Target, the precursor form of the neurotrophic factor BDNF from Xiphophorus maculatus (possibly a single domain of it): HSDPSRRGELSVCDSISQWVTAVDKKTAIDMSGQTVTVMEKVPVPNGQLKQYFYETKCNPMGYTKDGCRGIDKRHYTSQCRTTQSYVRALTMDSKKKIGWRFIRIDTSCVCTLTIKRGR

Starting design, an 85-residue minibinder: MYSKEERKEILQEYGDRVAKEGGGGKAAIANELLEIFKDMLTEEQIEALEEIGEESPNVMMQFLVSIIMEAEENPKVVVKLFKKN

Here is the predicted structure of the unmutated complex.
């Protein structure tokens, strides 16, 4: 739902967000920096449920793919970058042990500035 | 009762709100979502989700989303937070 007539507010970086499952996120990095397999289903008393994660990342097709909005380009270069946070998920490690671990997921898109020198 | 498409739209809106929320506001957002979908859930499911939410609103919301997304296949699933000990 973009609204080009919305007044007084523009995002510095364009992002996209969606609920994803292990089909979209087959592996992830845990808090120890190790790659783990994300389990598709969590066992529950009367069956199984898929794991869902809400990811937010920079829109690679957005208008800010090549730089942030609203930046003084005489003094800065800029880039929108996806950042990550940890969430609890049922996973399998490289030794095939299944357990709950914190994994990184994409959670924001933020502007990073670099000061131009020699101007 | 919300259609599957309407449920996805509501879940997208609340995912966006949780992603923007810093600090303690996540519990309030998760509880709003529970109230929106309360009529789809049994009292046993609601009690189980509330118990999880006392410990972790984020985990409660994740399970709630799973239940809502898979309501046709798993309409009466009762969830429990796994205890490590």
């Amino acid at each position: 739902h973009s609204d080009p007539s919305r007044r007084g507010e523009l995002s510095v970086c364009d992002s996209i967000s969606q609920w994803v499952t292990a089909v979209d996120k087959k592996t992830a990095i845990d808090m120890s920096g190790q790659t783990v397999t994300v389990m598709e289903k969590v066992p529950v008393p009367n069956g199984q449920l898929k794991q869902y994660f809400y990811e937010t990342k920079c829109n690679p097709m957005g208008y800010t793919k090549d730089g942030c909005r609203g930046i003084d380009k005489r003094h800065y270069t800029s880039q929108c970058r996806t950042t990550q946070s940890y969430v609890r998920a049922l996973t399998m490690d490289s030794k095939k042990k299944i357990g709950w671990r914190f994994i990184r997921i994409d959670t924001s898109c933020v502007c990073t500035l670099t000061i131009k020198r020699g101007r | 009762m919300y259609s599957k498409e309407e449920r996805k739209e509501i879940l997208q809106e609340y995912g966006d709100r949780v992603a923007k929320e810093g600090g303690g506001g996540k519990a309030a957002i998760a509880n709003e979502l529970l109230e929106i979908f309360k009529d789809m859930l049994t009292e046993e499911q609601i009690e189980a989700l509330e118990e999880i939410g006392e410990e972790s609103p984020n985990v409660m919301m994740q399970f709630l989303v799973s239940i809502i997304m898979e309501a046709e296949e798993n309409p009466k699933v009762v969830v429990k937070l796994f205890k490590k000990n």

The site lay mostly on the target's strands, which offered aromatic side chains (Trp19, Tyr52, Tyr54, Trp100), aliphatic ones (Val42, Val44, Leu49) and the positive charges of Lys50 and Arg88. In the starting design, binder helix 1 met target Tyr54 through Gln12, Asp16 and Ala19. Helix 4 lay across target Trp19, Val42, Leu49, Lys50 and Tyr52, and the loop after it reached target Val44, Leu49 and Trp100.

All structures and effects on binding came from computational prediction, and none was measured. Each mutant was made from the running best and compared with it, and every mutation was in the binder.

The first mutant, p.Gly15Ala, was predicted to diminish binding sharply. Gly15 sat in binder helix 1 and only grazed target Trp19 and Tyr54. With alanine there, the binder could no longer be placed reliably on the target. Glycine lets a helix approach another surface very closely, so there may have been no room for even a methyl group beside those rings.

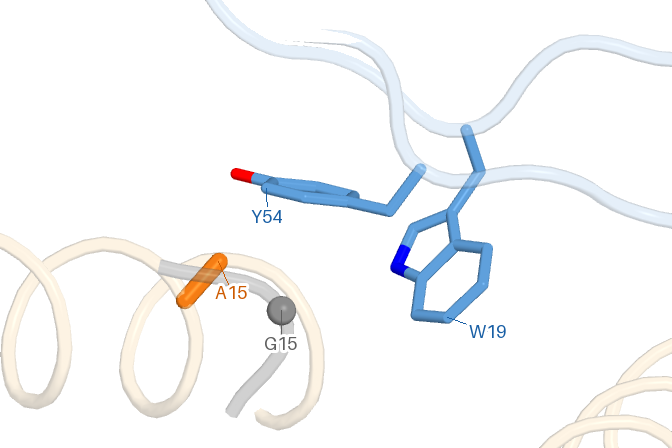
The p.Gly15Ala mutant laid onto the earlier design's pose near target Trp19 and Tyr54, with the old side chain gray, the new one orange and target residues blue. Dashes in these pictures mark polar contacts in a single prediction; a bond that most other predictions lack is treated as absent in the text.

With p.Ser56Asp, predicted binding was greatly improved, and this mutant became the running best. Ser56, in a binder loop, had made no lasting contact with the target, whereas aspartate formed a salt bridge with target Arg88. Binder Glu70 also gained a salt bridge to target Lys50. The likely explanation was that a carboxylate here paired with a positive charge the binder had left unused.

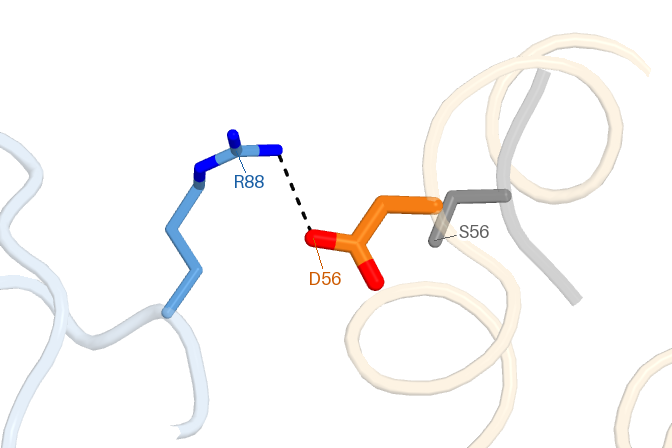
Close-up of p.Ser56Asp with target Arg88.

Next came p.Tyr14Leu in helix 1, which strongly reduced predicted binding. Neither tyrosine nor leucine touched the target consistently, so direct contacts did not explain the result. Elsewhere, binder Glu70 exchanged its salt bridge with target Lys50 for a hydrogen bond to that residue's backbone, and binder Asn74 replaced Ile67 against target Leu49. The tyrosine may have helped hold the binder's own helices in position.

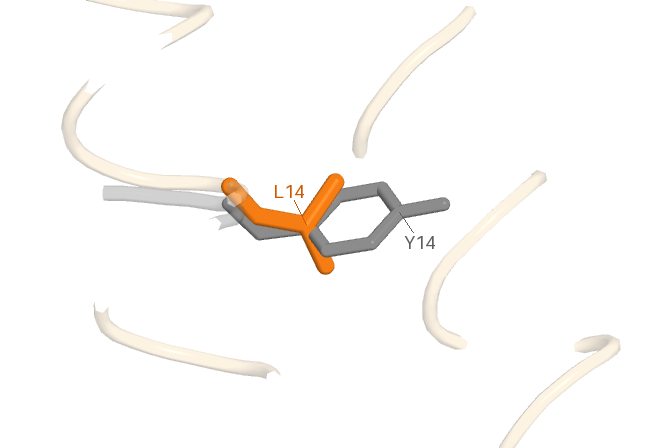
Close-up of p.Tyr14Leu, with no target residue near enough to be drawn.

In helix 4, p.Glu70Tyr was predicted to diminish binding by a large margin. Glutamate had rested against target Lys50, formed a salt bridge with it and hydrogen bonded to target Tyr52. Tyrosine lay against both residues and hydrogen bonded to both, but it carried no charge, and binder Ile67 lost contact with target Leu49. Neutral hydrogen bonds and a broader surface were apparently a poor exchange for the ion pair.

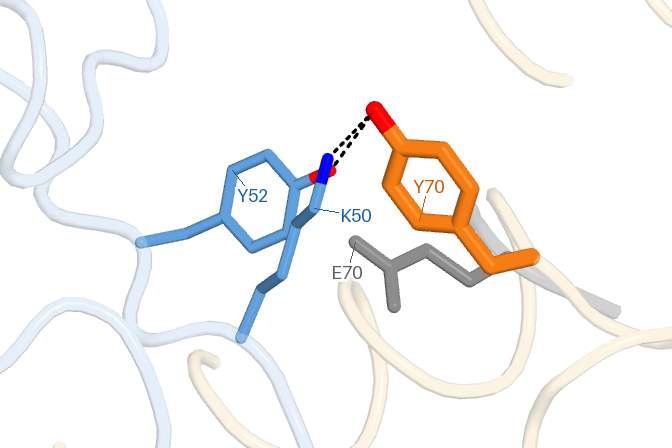
The p.Glu70Tyr mutation beside target Lys50 and Tyr52.

Predicted binding was reduced by p.Phe82Leu, in the loop near the binder's C terminus. Phenylalanine had leaned on target Trp100, while leucine settled against target Pro43 and Val44 instead. The salt bridge between binder Glu70 and target Lys50 disappeared too. Both side chains are hydrophobic, which suggested that the flat shape and reach of the ring were what suited the tryptophan.

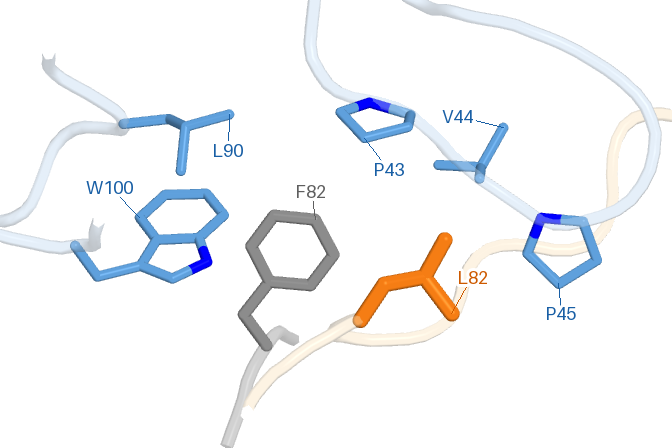
The p.Phe82Leu mutation with target Pro43, Val44, Pro45, Leu90 and Trp100.

For p.Glu70Phe, predicted binding was reduced. The ring lay against target Lys50 and Tyr52 but could make neither glutamate's salt bridge nor its hydrogen bond. Binder Gln62 picked up a contact with target Tyr52, and binder Ile67 came away from target Leu49. As with tyrosine, an aromatic ring seemed unable to stand in for the charge, although the contacts did not show why phenylalanine cost less.

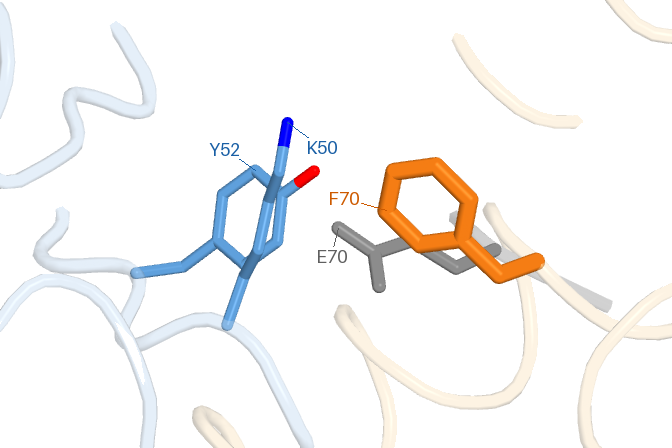
Close-up of p.Glu70Phe with target Lys50 and Tyr52.

At the same position, p.Glu70Asp was predicted to diminish binding. Aspartate touched target Tyr52 and kept the hydrogen bond to it, but lost both the salt bridge and the packing with target Lys50. A new hydrogen bond from binder Asn74 to the backbone of target Gln48 did not make up the difference. Aspartate is one methylene shorter than glutamate, so the position probably needed reach as well as negative charge. Glu70 stayed in the running best.

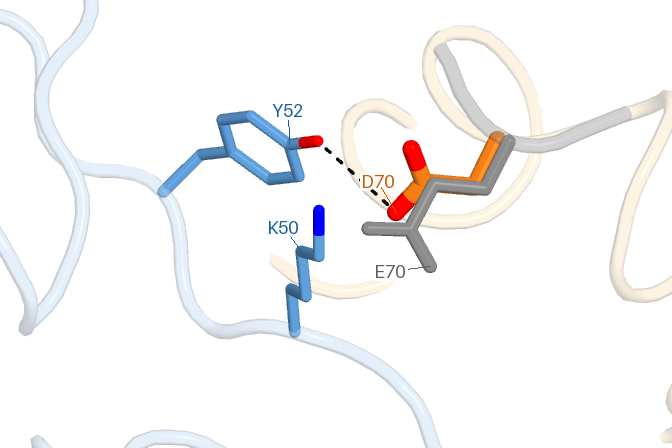
Target Lys50 and Tyr52 around the p.Glu70Asp mutation.

The p.Val78Trp mutation, in the C-terminal loop, left predicted binding essentially unchanged and was not carried forward. Valine had used its backbone to hydrogen bond with target Asn46, whereas tryptophan lay on target Leu49. Meanwhile binder Ile67 and Val77 both lost their hold on that leucine, and Val77 also left target Val44. The large ring seemed to take over surface its neighbors had already covered, with no net gain.

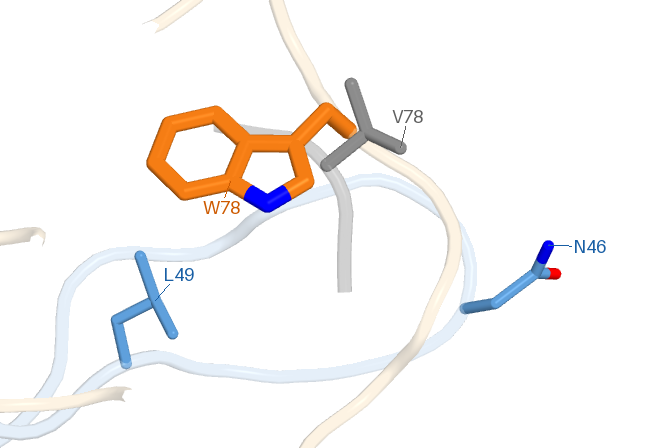
The p.Val78Trp mutation with target Asn46 and Leu49.

Back in helix 1, p.Leu11Met reduced predicted binding. Methionine kept the hydrogen bond from this position's backbone to target Trp19 and added side-chain contact with that residue. Other contacts shifted widely: binder Asn58 reached target Arg88, binder Val59 reached target Trp100, and binder Gln62 bonded to the backbone of target Tyr52. In exchange, binder Ala19 left target Tyr54, binder Ser66 left target Tyr52, and the salt bridge to target Lys50 broke. Accommodating a longer side chain may have nudged the whole binder into a less favorable fit.

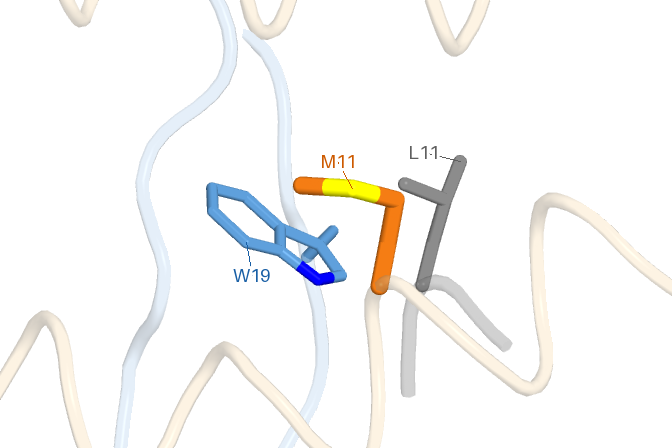
Close-up of p.Leu11Met with target Trp19.

The helix 4 mutation p.Phe63Trp was predicted to diminish binding. Phenylalanine had nestled against target Val42 and Trp100. Tryptophan kept the latter contact but swapped target Val42 for Leu49, which binder Ile67 stopped touching. This hydrophobic patch appeared to fit a single ring better than the bulkier indole.

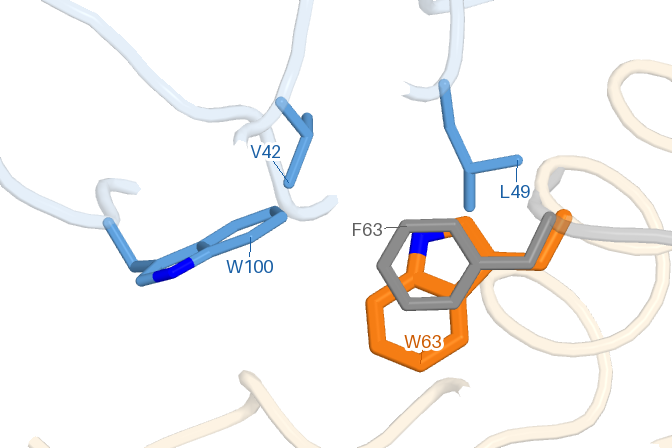
The p.Phe63Trp mutation among target Val42, Leu49 and Trp100.

With p.Val59Lys, also in helix 4, predicted binding was severely reduced. Valine had rested against target Arg88, and the lysine mutant gave no trustworthy arrangement of the complex from which to read new contacts. Charge repulsion was a plausible cause, since the mutation put a positive side chain beside the same arginine that binder Asp56 had paired with.

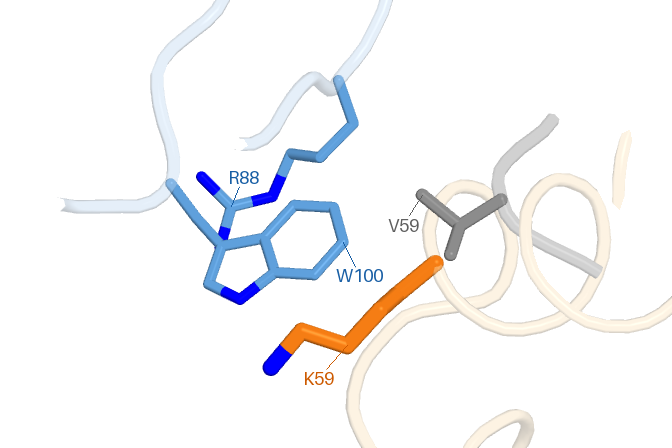
Close-up of p.Val59Lys with target Arg88 and Trp100.

Predicted binding stayed about the same with p.Leu81Ile, and the running best kept its leucine. This loop residue had touched target Trp100, while isoleucine found no regular partner on the target. Losing the contact at so little cost suggested that it contributed little to the interface.

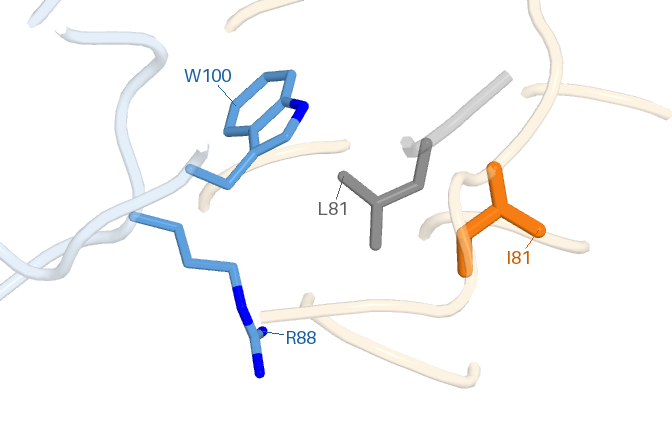
The p.Leu81Ile mutation with target Arg88 and Trp100.

The loop mutation p.Asp56Gln was predicted to diminish binding. The salt bridge to target Arg88 vanished, glutamine made no persistent contact in its place, and binder Gln62 lost touch with target Phe53. Serine and glutamine are both polar but neutral, and both fared worse than aspartate, which supported the idea that the charge mattered here.

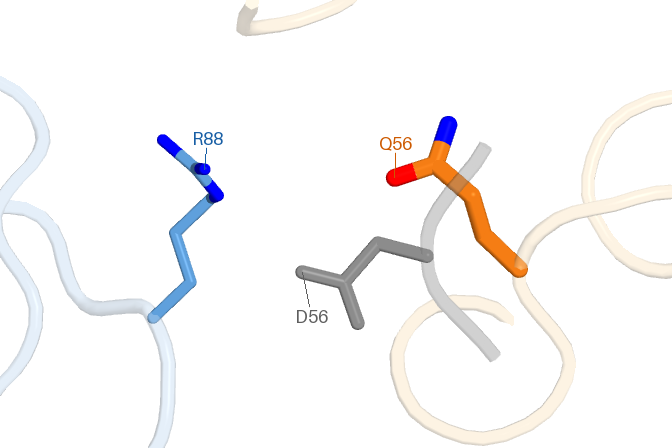
Target Arg88 and the p.Asp56Gln mutation.

The p.Leu11Ala mutation was predicted to boost binding, and it joined Asp56 in the running best. Alanine preserved the backbone hydrogen bond to target Trp19, which had been leucine's only steady contact. Elsewhere, binder Gln62 came to rest on target Tyr52 and binder Val79 on target Leu49. Taken with the methionine result, this suggested that the position worked through its backbone, and that a small side chain let the rest of the binder settle more comfortably.

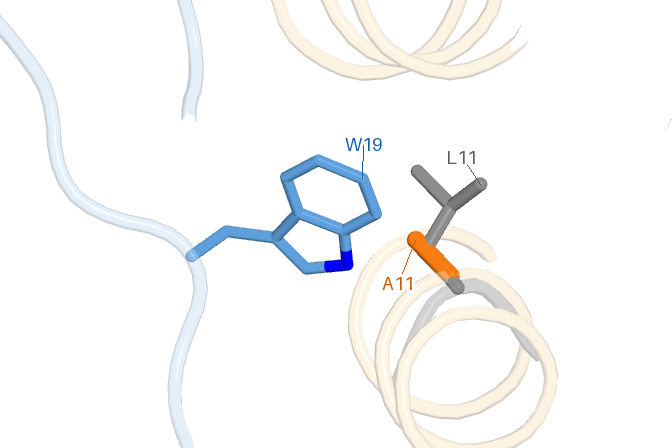
Close-up of p.Leu11Ala with target Trp19.

For p.Val59Leu, predicted binding was improved, making this mutant the running best. Where valine had touched target Arg88, leucine lay against target Trp100. Its extra length probably brought it to a better hydrophobic partner. Leucine also tends to suit a helix better than the beta-branched valine, which may have helped.

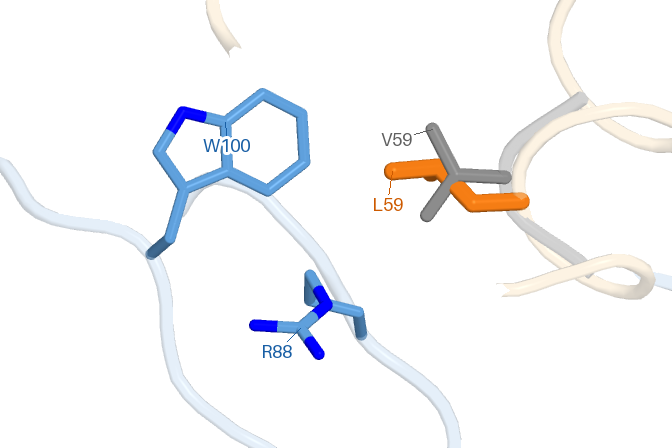
The p.Val59Leu mutation beside target Arg88 and Trp100.

At that same position, p.Leu59Phe reduced predicted binding, so leucine was retained. Phenylalanine touched both target Trp100 and Arg88, where leucine had touched only the tryptophan, so the contacts alone did not account for the drop. The rigid ring may have been too bulky for the space.

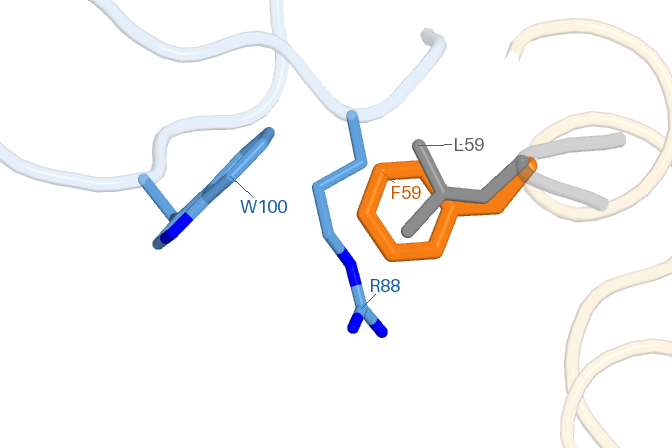
Close-up of p.Leu59Phe with target Arg88 and Trp100.

The best design overall carried p.Leu11Ala, p.Ser56Asp and p.Val59Leu. Its predicted binding was greatly improved over the start, and its interface was modelled with confidence.

Final design: MYSKEERKEIAQEYGDRVAKEGGGGKAAIANELLEIFKDMLTEEQIEALEEIGEEDPNLMMQFLVSIIMEAEENPKVVVKLFKKN

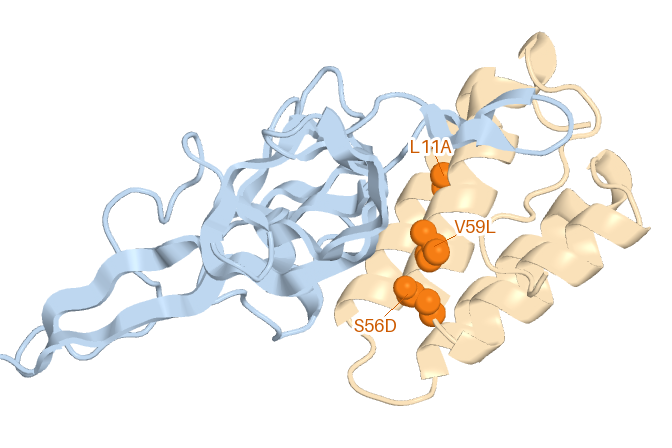
The whole final complex, with the target pale blue, the binder pale orange and the side chains that differ from the start shown as orange spheres.

For this target, the predictions favored a binder that covered the exposed aromatic and aliphatic surface and supplied acidic partners for the nearby positive charges. Those partners were binder Asp56 for target Arg88 and binder Glu70, with its full side-chain length, for target Lys50. Around target Trp100, the preferred binder residues were hydrophobic and of a particular size: leucine at 59 and phenylalanine at 63 and 82. Near target Trp19, helix 1 did best with small residues, alanine at 11 and glycine at 15.

Much of the remaining interface was never mutated, so its preferences went untested. Binder Gln12, Asp16 and Ala19 gathered around target Tyr54, and binder Met61, Gln62, Val65, Ser66 and Met69 together covered target Trp19 and Tyr52. In the C-terminal loop, binder Val77 and Val79 lay on target Leu49, and binder Lys80 on target Pro45.

The predictions tolerated the mutations tried at binder positions 78 and 81. They argued against a positive charge at 59, neutral residues at 56 or 70, a shorter acid at 70, and replacing Tyr14 with leucine, even though that tyrosine had no steady contact with the target. They also disfavored methionine at 11, phenylalanine at 59 and tryptophan at 63, each of which reached new target surface yet lowered predicted binding.